The target is a UBP-type domain-containing protein from Streptomyces.

Target sequence (residues cited without a prefix): MTSPHGIDPAVPPSGTGCVECDAGGGWWFHLRRCAQCGHIGCCDDSPGKHATAHARDSGHPVIRSFEPGEAWFYDYETSEGYASGPPLAPPESHPVDQPTPGPAGRVPADWADRLG

Starting antibody Fv (heavy chain H:, light chain L:, each numbered sequentially): VH: DVQLQESGPSLVKPSQTLSLTCSVTGDSITDNSWSWIRKFPGNRLEYMGYVSPSGMIFYNPSLKSRISITRDTSKNQYYLDLNSVTTEDTATYYCANGHGKYWGQGTLVTVSA VL: DIVLTQSPATLSVTPGNSVSLSCRASQSVRQFLHWYQQKSHESPRLLIKYASYRVSGIPSRFRGRGRGTRFRLSINSVETEDFGMYFCQQVLTPNQTFGGGTKLEIK

Predicted complex (target, then binder):
Amino acid sequence: MTSPHGIDPAVPPSGTGCVECDAGGGWWFHLRRCAQCGHIGCCDDSPGKHATAHARDSGHPVIRSFEPGEAWFYDYETSEGYASGPPLAPPESHPVDQPTPGPAGRVPADWADRLG
Amino acid sequence: DVQLQESGPSLVKPSQTLSLTCSVTGDSITDNSWSWIRKFPGNRLEYMGYVSPSGMIFYNPSLKSRISITRDTSKNQYYLDLNSVTTEDTATYYCANGHGKYWGQGTLVTVSA
Amino acid sequence: DIVLTQSPATLSVTPGNSVSLSCRASQSVRQFLHWYQQKSHESPRLLIKYASYRVSGIPSRFRGRGRGTRFRLSINSVETEDFGMYFCQQVLTPNQTFGGGTKLEIK
């Protein structure tokens, strides 16, 4: 069933895009996966910062990167990152051909200037 | 305009803790990511870590046992502590925003007996 | 760690000529690579972000290209102010890394 604190390996991700951005018409830079409930939210560099908001609102402390080729986890409770962790239910990432930033059609043309 | 300024000692003895402050003006510390980078003699740059707008912290794994990055939102500052320094930690230390657009002037820290 | 290898280590050029600097990553970083210039006694200056996006205020003679593991920074018609060090940086992973640099110097 559950393994380490805040991680439920059997729960699949909610989808391939940020839940709140898709509902509200926003856009994201990188995606993060809640390791406990599978919520997909946008990273702290994104306008909405929905992964952090989800961790705060749900009390679910652990995220995994949802970016292709990344396996790191972060624990908001301990402020510790981990290079790897237990495998989570597939898919491990959004599709490799999905645009970053995303989604197609909502990303402003000047997104690179907006990141900083 | 965003400006960053490093401050702290220029000389630290081996085994001590190196402590630096980055003062930020023109932006709130909670509105950006903030990082520490150092440049060794010989022009090698090393990314040390960052703190995100929400307070998420990442450290370079080679430094993880010795490094601490913190911030004080009321002073609009963030900090570097590097424990147990050796002469190999001699470098110019920079603070920068996480996207690399704004950098401090850099401060040379020499670790010497 | 993702290792970035820059070549050549030193590039000597006469002002007015064009050059191309190479950065190779040990694994794909997609488009998540930045280029910096650092002149003596100055802080790094961001030139290109995300492989090809020139930062506002950077002269158009600087151009970035590449994706995956192979990246280039081109400087058309090098000016005397362009001499200095150039670094690439991968920003795909939180454990960000820099290349070893290319020194651009006057011939």
């Amino acid at each position: 069933m559950t393994s380490p604190h805040g991680i439920d390996p059997a729960v699949p991700p909610s989808g391939t895009g940020c839940v709140e951005c898709d509902a509200g018409g926003g856009w994201w830079f990188h995606l993060r996966r809640c390791a406990q409930c599978g919520h997909i939210g946008c990273c702290d560099d994104s306008p909405g910062k929905h992964a952090t908001a989800h961790a705060r609102d749900s009390g679910h402390p652990v995220i995994r990167s949802f970016e292709p080729g990344e396996a790191w986890f972060y624990d908001y409770e301990t402020s510790e990152g981990y290079a790897s962790g237990p495998p989570l239910a597939p898919p491990e990432s959004h599709p490799v051909d999905q645009p970053t930033p995303g989604p197609a059609g909502r990303v402003p043309a000047d997104w690179a200037d907006r990141l900083g | 305009d965003v400006q960053l300024q490093e401050s702290g000692p220029s000389l630290v003895k081996p085994s001590q803790t190196l402590s630096l402050t980055c003062s930020v003006t023109g932006d709130s510390i909670t509105d950006n990511s903030w990082s520490w980078i150092r440049k060794f003699p010989g022009n090698r740059l090393e990314y040390m870590g960052y703190v995100s707008p929400s307070g998420m912290i990442f450290y370079n794994p080679s430094l993880k046992s010795r490094i601490s990055i913190t911030r004080d939102t009321s002073k609009n500052q963030y900090y570097l502590d590097l424990n147990s320094v050796t002469t190999e930690d001699t470098a110019t230390y920079y603070c920068a925003n996480g996207h690399g657009k704004y950098w401090g002037q850099g401060t040379l820290v020499t670790v010497s007996a | 760690d993702i290792v970035l290898t820059q070549s050549p280590a030193t590039l000597s050029v006469t002002p007015g000529n064009s050059v191309s600097l190479s950065c190779r990553a040990s694994q794909s970083v997609r488009q998540f690579l930045h280029w910096y210039q650092q002149k003596s006694h100055e802080s790094p200056r961001l030139l290109i972000k995300y492989a090809s996006y020139r930062v506002s205020g950077i002269p158009s003679r600087f151009r970035g290209r590449g994706r995956g593991t192979r990246f280039r920074l081109s400087i058309n018609s090098v000016e005397t102010e362009d001499f200095g060090m150039y670094f690439c940086q991968q920003v795909l992973t939180p454990n960000q890394t820099f290349g070893g640099g290319t020194k651009l110097e006057i011939k």

All structures and binding outcomes here are computed predictions, and none has been measured in the laboratory.

## Trial 1

What does H:I57D do in CDR-H2, where the isoleucine's backbone hydrogen-bonds to the target's Y74?

Predicted binding is much weaker, and the antibody can no longer be placed reliably. Aspartate has the same backbone groups, so its charge or shape may be unsettling the loop.

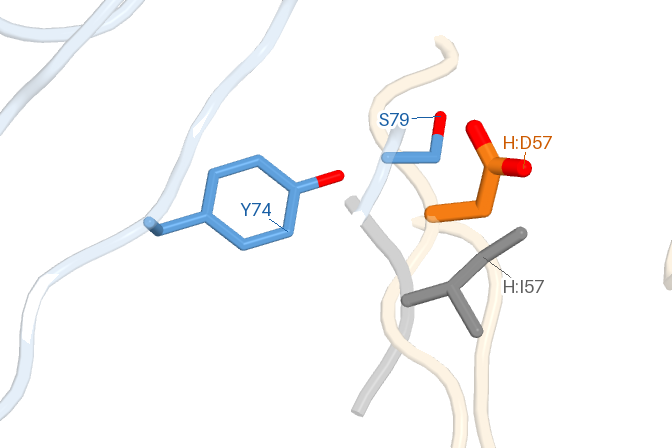
H:I57D near Y74 and S79, with the old side chain gray, the new one orange and target residues blue. Dashes in these pictures mark polar contacts in a single prediction; a bond that most other predictions lack is treated as absent in the text.

## Trial 2

L:L92 in CDR-L3 only grazes H30 and E70. How does L:L92N fare?

Predicted binding improves, and this becomes the parent sequence. Asparagine's own contacts are just as faint, so the benefit may be indirect: L:T93 now rests against E70, and H:N97 hydrogen-bonds to the G116 backbone, although H:H99 loses its bond to the L115 backbone.

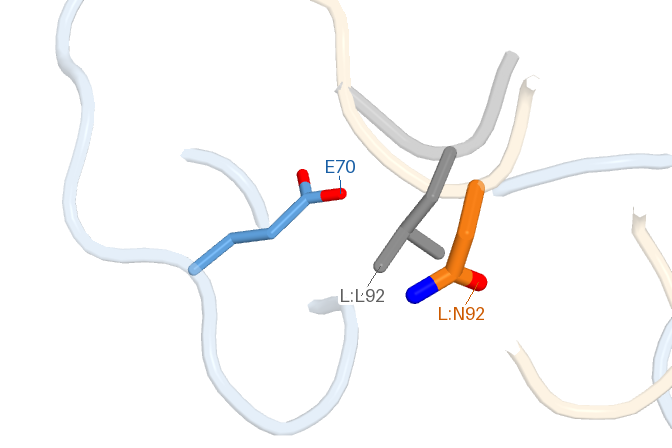
L:L92N beside E70.

## Trial 3

In CDR-L1, L:R30 forms a salt bridge with E67 and a hydrogen bond with T100. What follows from L:R30L?

It scores below the parent sequence. Leucine lies against T100 but can make neither polar interaction, which probably explains the drop. Some heavy-chain contacts also disappear.

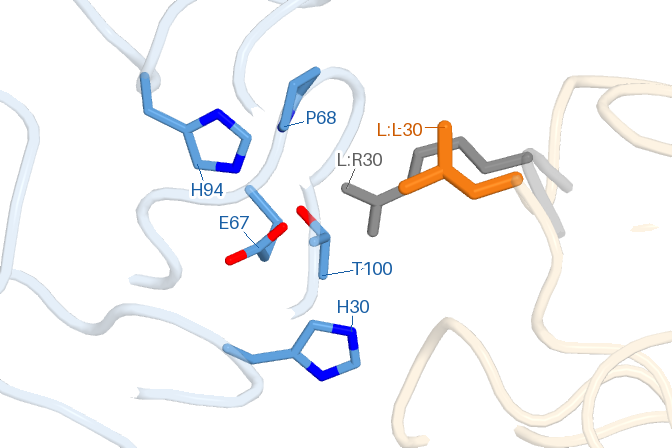
L:R30L among H30, E67, P68, H94 and T100.

## Trial 4

How does L:R30H, a polar ring in place of the arginine that binds E67 and T100, compare?

Predicted binding is greatly reduced. Histidine makes no lasting contact with the target. Shorter and mostly neutral, it seems unable to supply arginine's reach or charge.

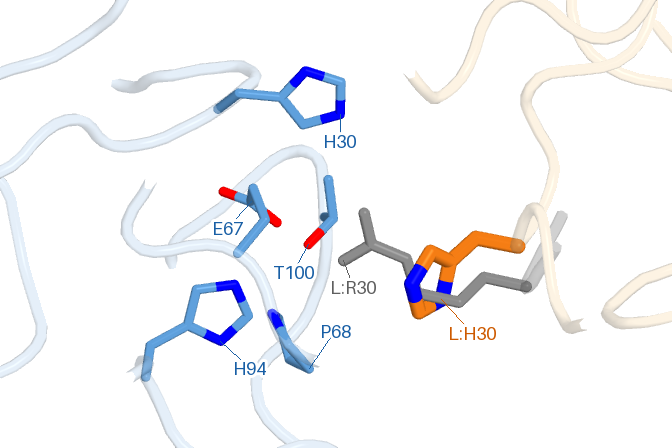
L:R30H with H30, E67, P68, H94 and T100.

## Trial 5

H:M56 in CDR-H2 nestles against W72, Y74 and Y76. What happens with H:M56Y?

The design scores far below the parent sequence, with no dependable binding arrangement. Flexible methionine may fit among these aromatic residues in a way that a rigid, bulky ring cannot.

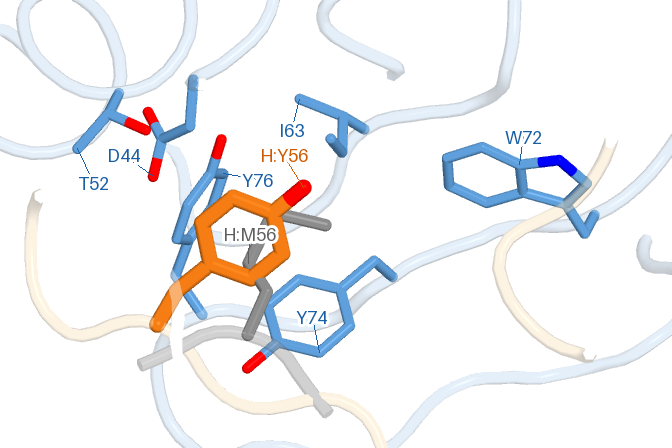
H:M56Y amid D44, T52, I63, W72, Y74 and Y76.

## Trial 6

H:S52 in CDR-H2 sits against D44 and hydrogen-bonds to it. What is the effect of H:S52R?

Predicted binding is far weaker. Arginine forms a salt bridge with D45, but gives up D44 and comes close to the target's positively charged R32. Repulsion and extra bulk likely outweigh the new ion pair.

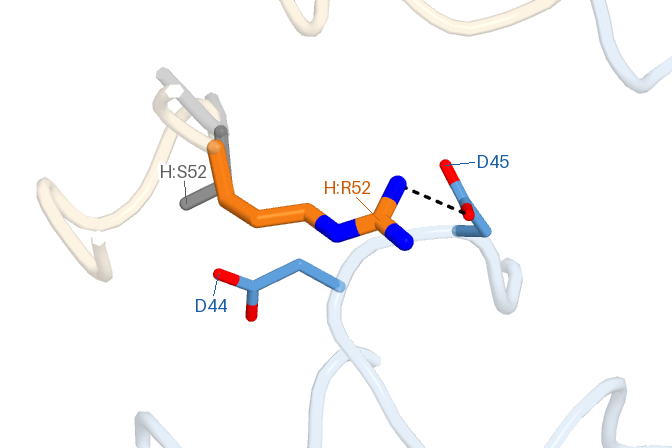
H:S52R next to D44 and D45.

## Trial 7

L:R30 binds E67 and T100, while L:T93 in CDR-L3 touches E70. How does L:R30E+L:T93L perform?

Predicted binding is reduced. L:L93 still touches E70, but L:E30 only brushes T100. The lost salt bridge is a plausible cause, as with the other replacements of L:R30, though the two mutations' effects cannot be separated.

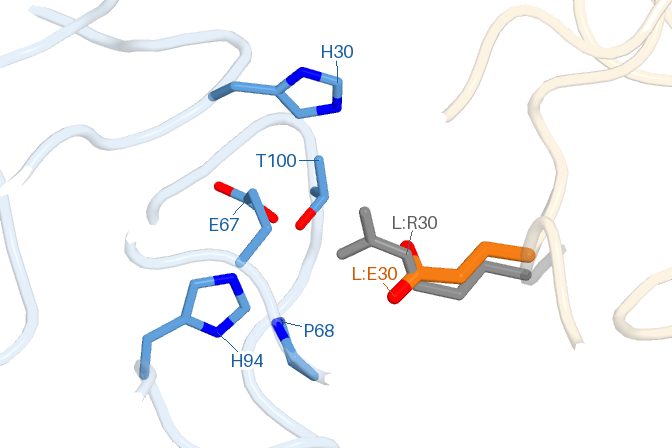
L:R30E with H30, E67, P68, H94 and T100.

## Trial 8

H:S52 hydrogen-bonds to D44. L:Y53 in CDR-L2 lies against W111 and A112 and hydrogen-bonds to W111. What does H:S52T+L:Y53F do?

Predicted binding is stronger, and both mutations enter the parent sequence. Threonine keeps the bond to D44 while adding a methyl group. Phenylalanine keeps the ring contacts but loses the hydrogen bond. The contacts do not explain the gain, and neither mutation can be credited alone.

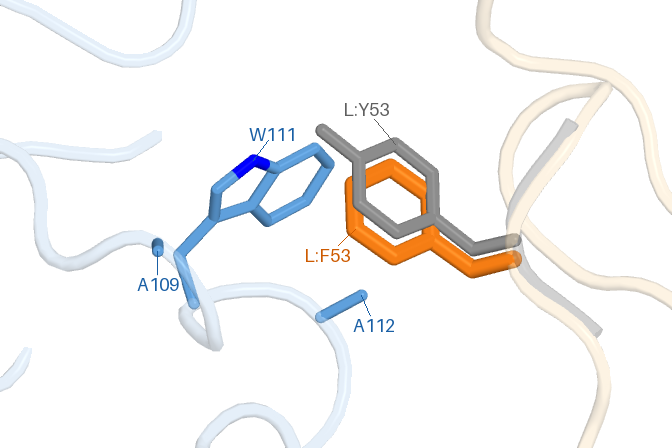
L:Y53F beside A109, W111 and A112.

## Trial 9

L:N95 in CDR-L3 has no persistent contact with the target. What comes of L:N95F?

It scores above the parent sequence and is carried forward. The new ring meets W72, and the H:I57 backbone bond to Y74 reappears. Phenylalanine probably extends the nonpolar surface that H:F58 and L:P94 offer the tryptophan.

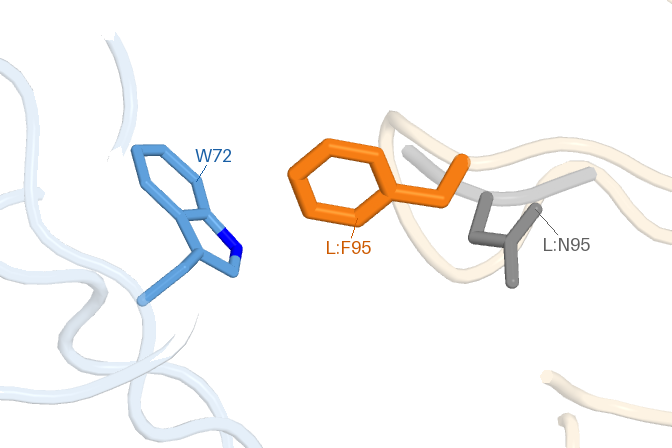
L:N95F next to W72.

## Trial 10

H:F58 in CDR-H2 presses against W72 and Y74. Does the added hydroxyl of H:F58Y matter?

It does: predicted binding is weaker. Tyrosine touches the same residues, so the contacts give no clear reason. Its hydroxyl may be costly to bury without a partner.

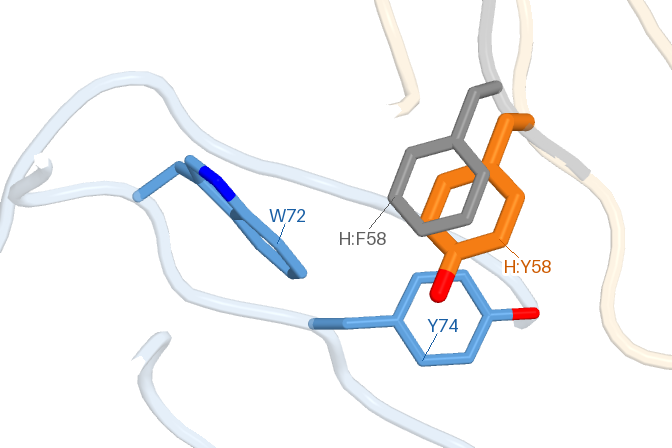
H:F58Y with W72 and Y74.

## Trial 11

With H:F58 against W72 and Y74, and L:N92 just skimming H30 and E70, how does H:F58D+L:N92Y fare?

Predicted binding falls sharply, and the complex has no reliable arrangement. Putting a charge in place of a ring at this aromatic patch is a likely cause, but the larger residue at L:92 could contribute.

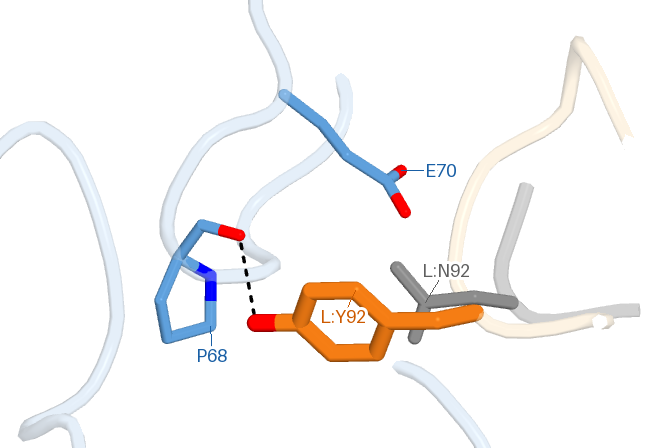
L:N92Y near P68 and E70.

## Trial 12

H:K101 in CDR-H3 touches G116, the target's last residue. What does H:K101H change?

Predicted binding is essentially unchanged, and the parent sequence stays. Histidine also touches G116, while H:N32 and L:K49 gain hydrogen bonds to the backbone of G116 and L115, respectively. Lysine's charge appears dispensable here.

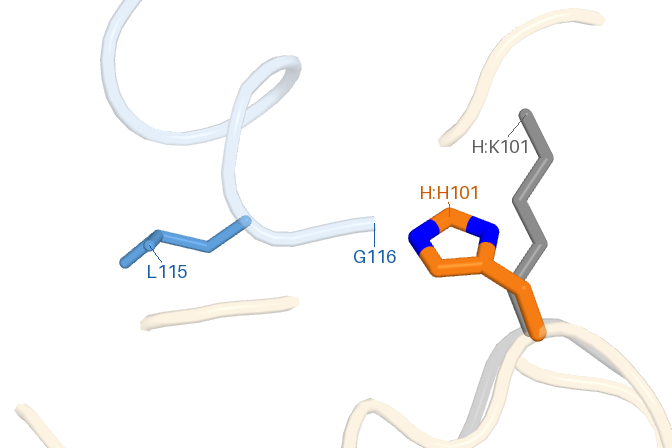
H:K101H beside L115 and G116.

## Trial 13

H:S33 in CDR-H1 hydrogen-bonds to D45, and L:Y50 in CDR-L2 contacts F29, W111, A112 and L115. What results from H:S33D+L:Y50L?

The pair scores far below the parent sequence. Aspartate puts a negative charge close to D45, and both L:L50 and L:F32 lose touch with F29. Repulsion, poorer packing or both could be responsible.

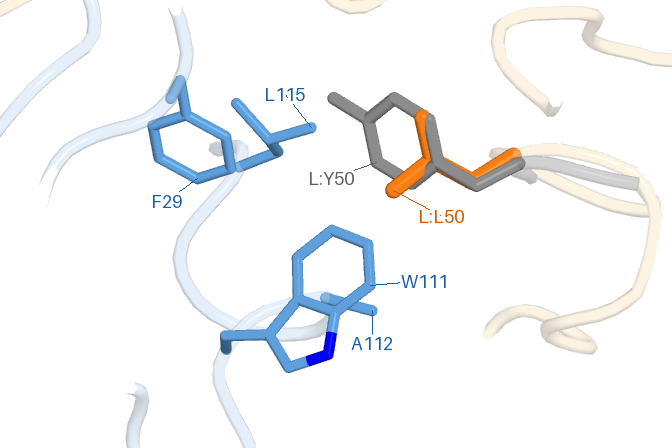
L:Y50L among F29, W111, A112 and L115.

## Trial 14

What happens when H:F58S puts a small polar residue in place of the ring against W72 and Y74?

Predicted binding is much reduced. Serine holds no stable contact, and H:M56 trades Y76 for W72. Together with the milder loss from tyrosine, this suggests that the site prefers a large, wholly nonpolar side chain.

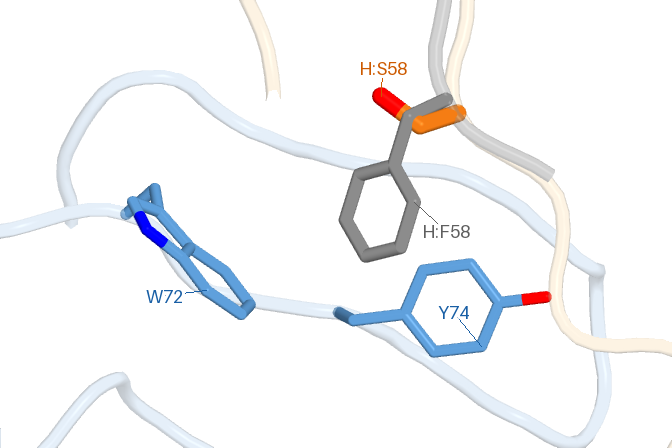
H:F58S with W72 and Y74.

## Trial 15

H:S54 in CDR-H2 hydrogen-bonds to D44 through its side chain and backbone, and touches the target's T52. L:Q31 in CDR-L1 hydrogen-bonds to the T100 backbone. How does H:S54K+L:Q31A compare?

It scores about level with the parent sequence and is not kept. Those hydrogen bonds vanish: lysine instead lies along D44, K49 and T52, and alanine has no regular contact. New packing may offset the losses, or the bonds may contribute little.

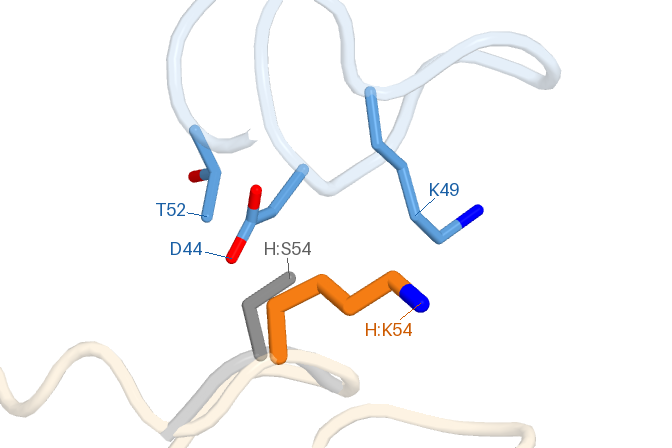
H:S54K near the target's D44, K49 and T52.

## Trial 16

What does H:S54E do in place of the serine that bonds to D44 and touches T52?

Predicted binding is about the same, so the parent sequence stands. Glutamate loses the bonds to D44 but rests against D44, K49 and T52 and forms a salt bridge with R56. This position seems to accept a long side chain of either charge.

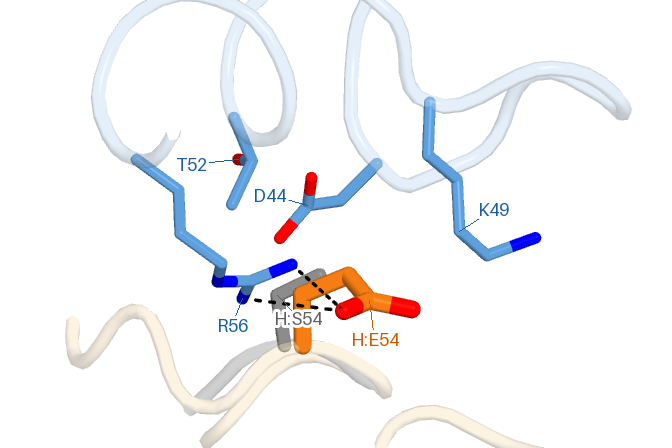
H:S54E with the target's D44, K49, T52 and R56.

## Trial 17

L:F95 lies against W72. What is the effect of L:F95L, which swaps an aromatic side chain for an aliphatic one?

Predicted binding is far weaker. Leucine, like the original asparagine, fails to stay in contact with W72. Hydrophobicity alone seems insufficient, and the ring's reach and flat face probably matter.

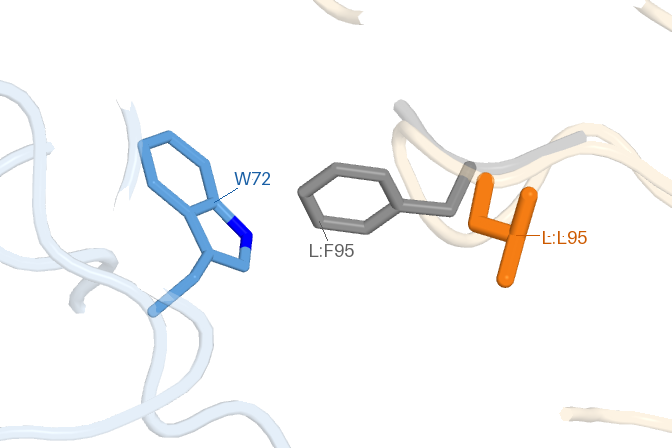
L:F95L beside W72.

## What the target wants

The best design carries H:S52T+L:Y53F+L:L92N+L:N95F, and its predicted binding is much stronger than that of the starting antibody.

Final sequence: VH: DVQLQESGPSLVKPSQTLSLTCSVTGDSITDNSWSWIRKFPGNRLEYMGYVTPSGMIFYNPSLKSRISITRDTSKNQYYLDLNSVTTEDTATYYCANGHGKYWGQGTLVTVSA VL: DIVLTQSPATLSVTPGNSVSLSCRASQSVRQFLHWYQQKSHESPRLLIKYASFRVSGIPSRFRGRGRGTRFRLSINSVETEDFGMYFCQQVNTPFQTFGGGTKLEIK

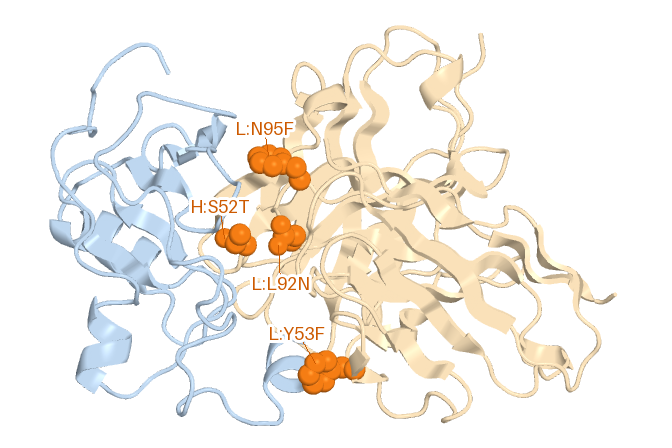
The final complex, with the target pale blue, the antibody pale orange and the changed side chains as orange spheres.

Around W72, Y74 and Y76, the predictions favor closely fitted nonpolar side chains: phenylalanine at H:58 and L:95, methionine at H:56, and isoleucine at H:57. Avoid tyrosine at H:56, aspartate at H:57, polar replacements at H:58, and leucine at L:95.

At D44 and D45, they favor small hydroxyl-bearing residues at H:52 and H:33. Avoid arginine at H:52, and be wary of aspartate at H:33, although it was tried only in a pair. E67 appears to want the long, positive arginine at L:30.

The surface formed by F29, W111, A112 and L115 is met by rings at L:50 and L:53, and the latter can do without a hydroxyl. Asparagine is favored over leucine at L:92 despite little direct contact. H:54, H:101 and perhaps L:31 have room for variation, with no predicted gain from the changes tried.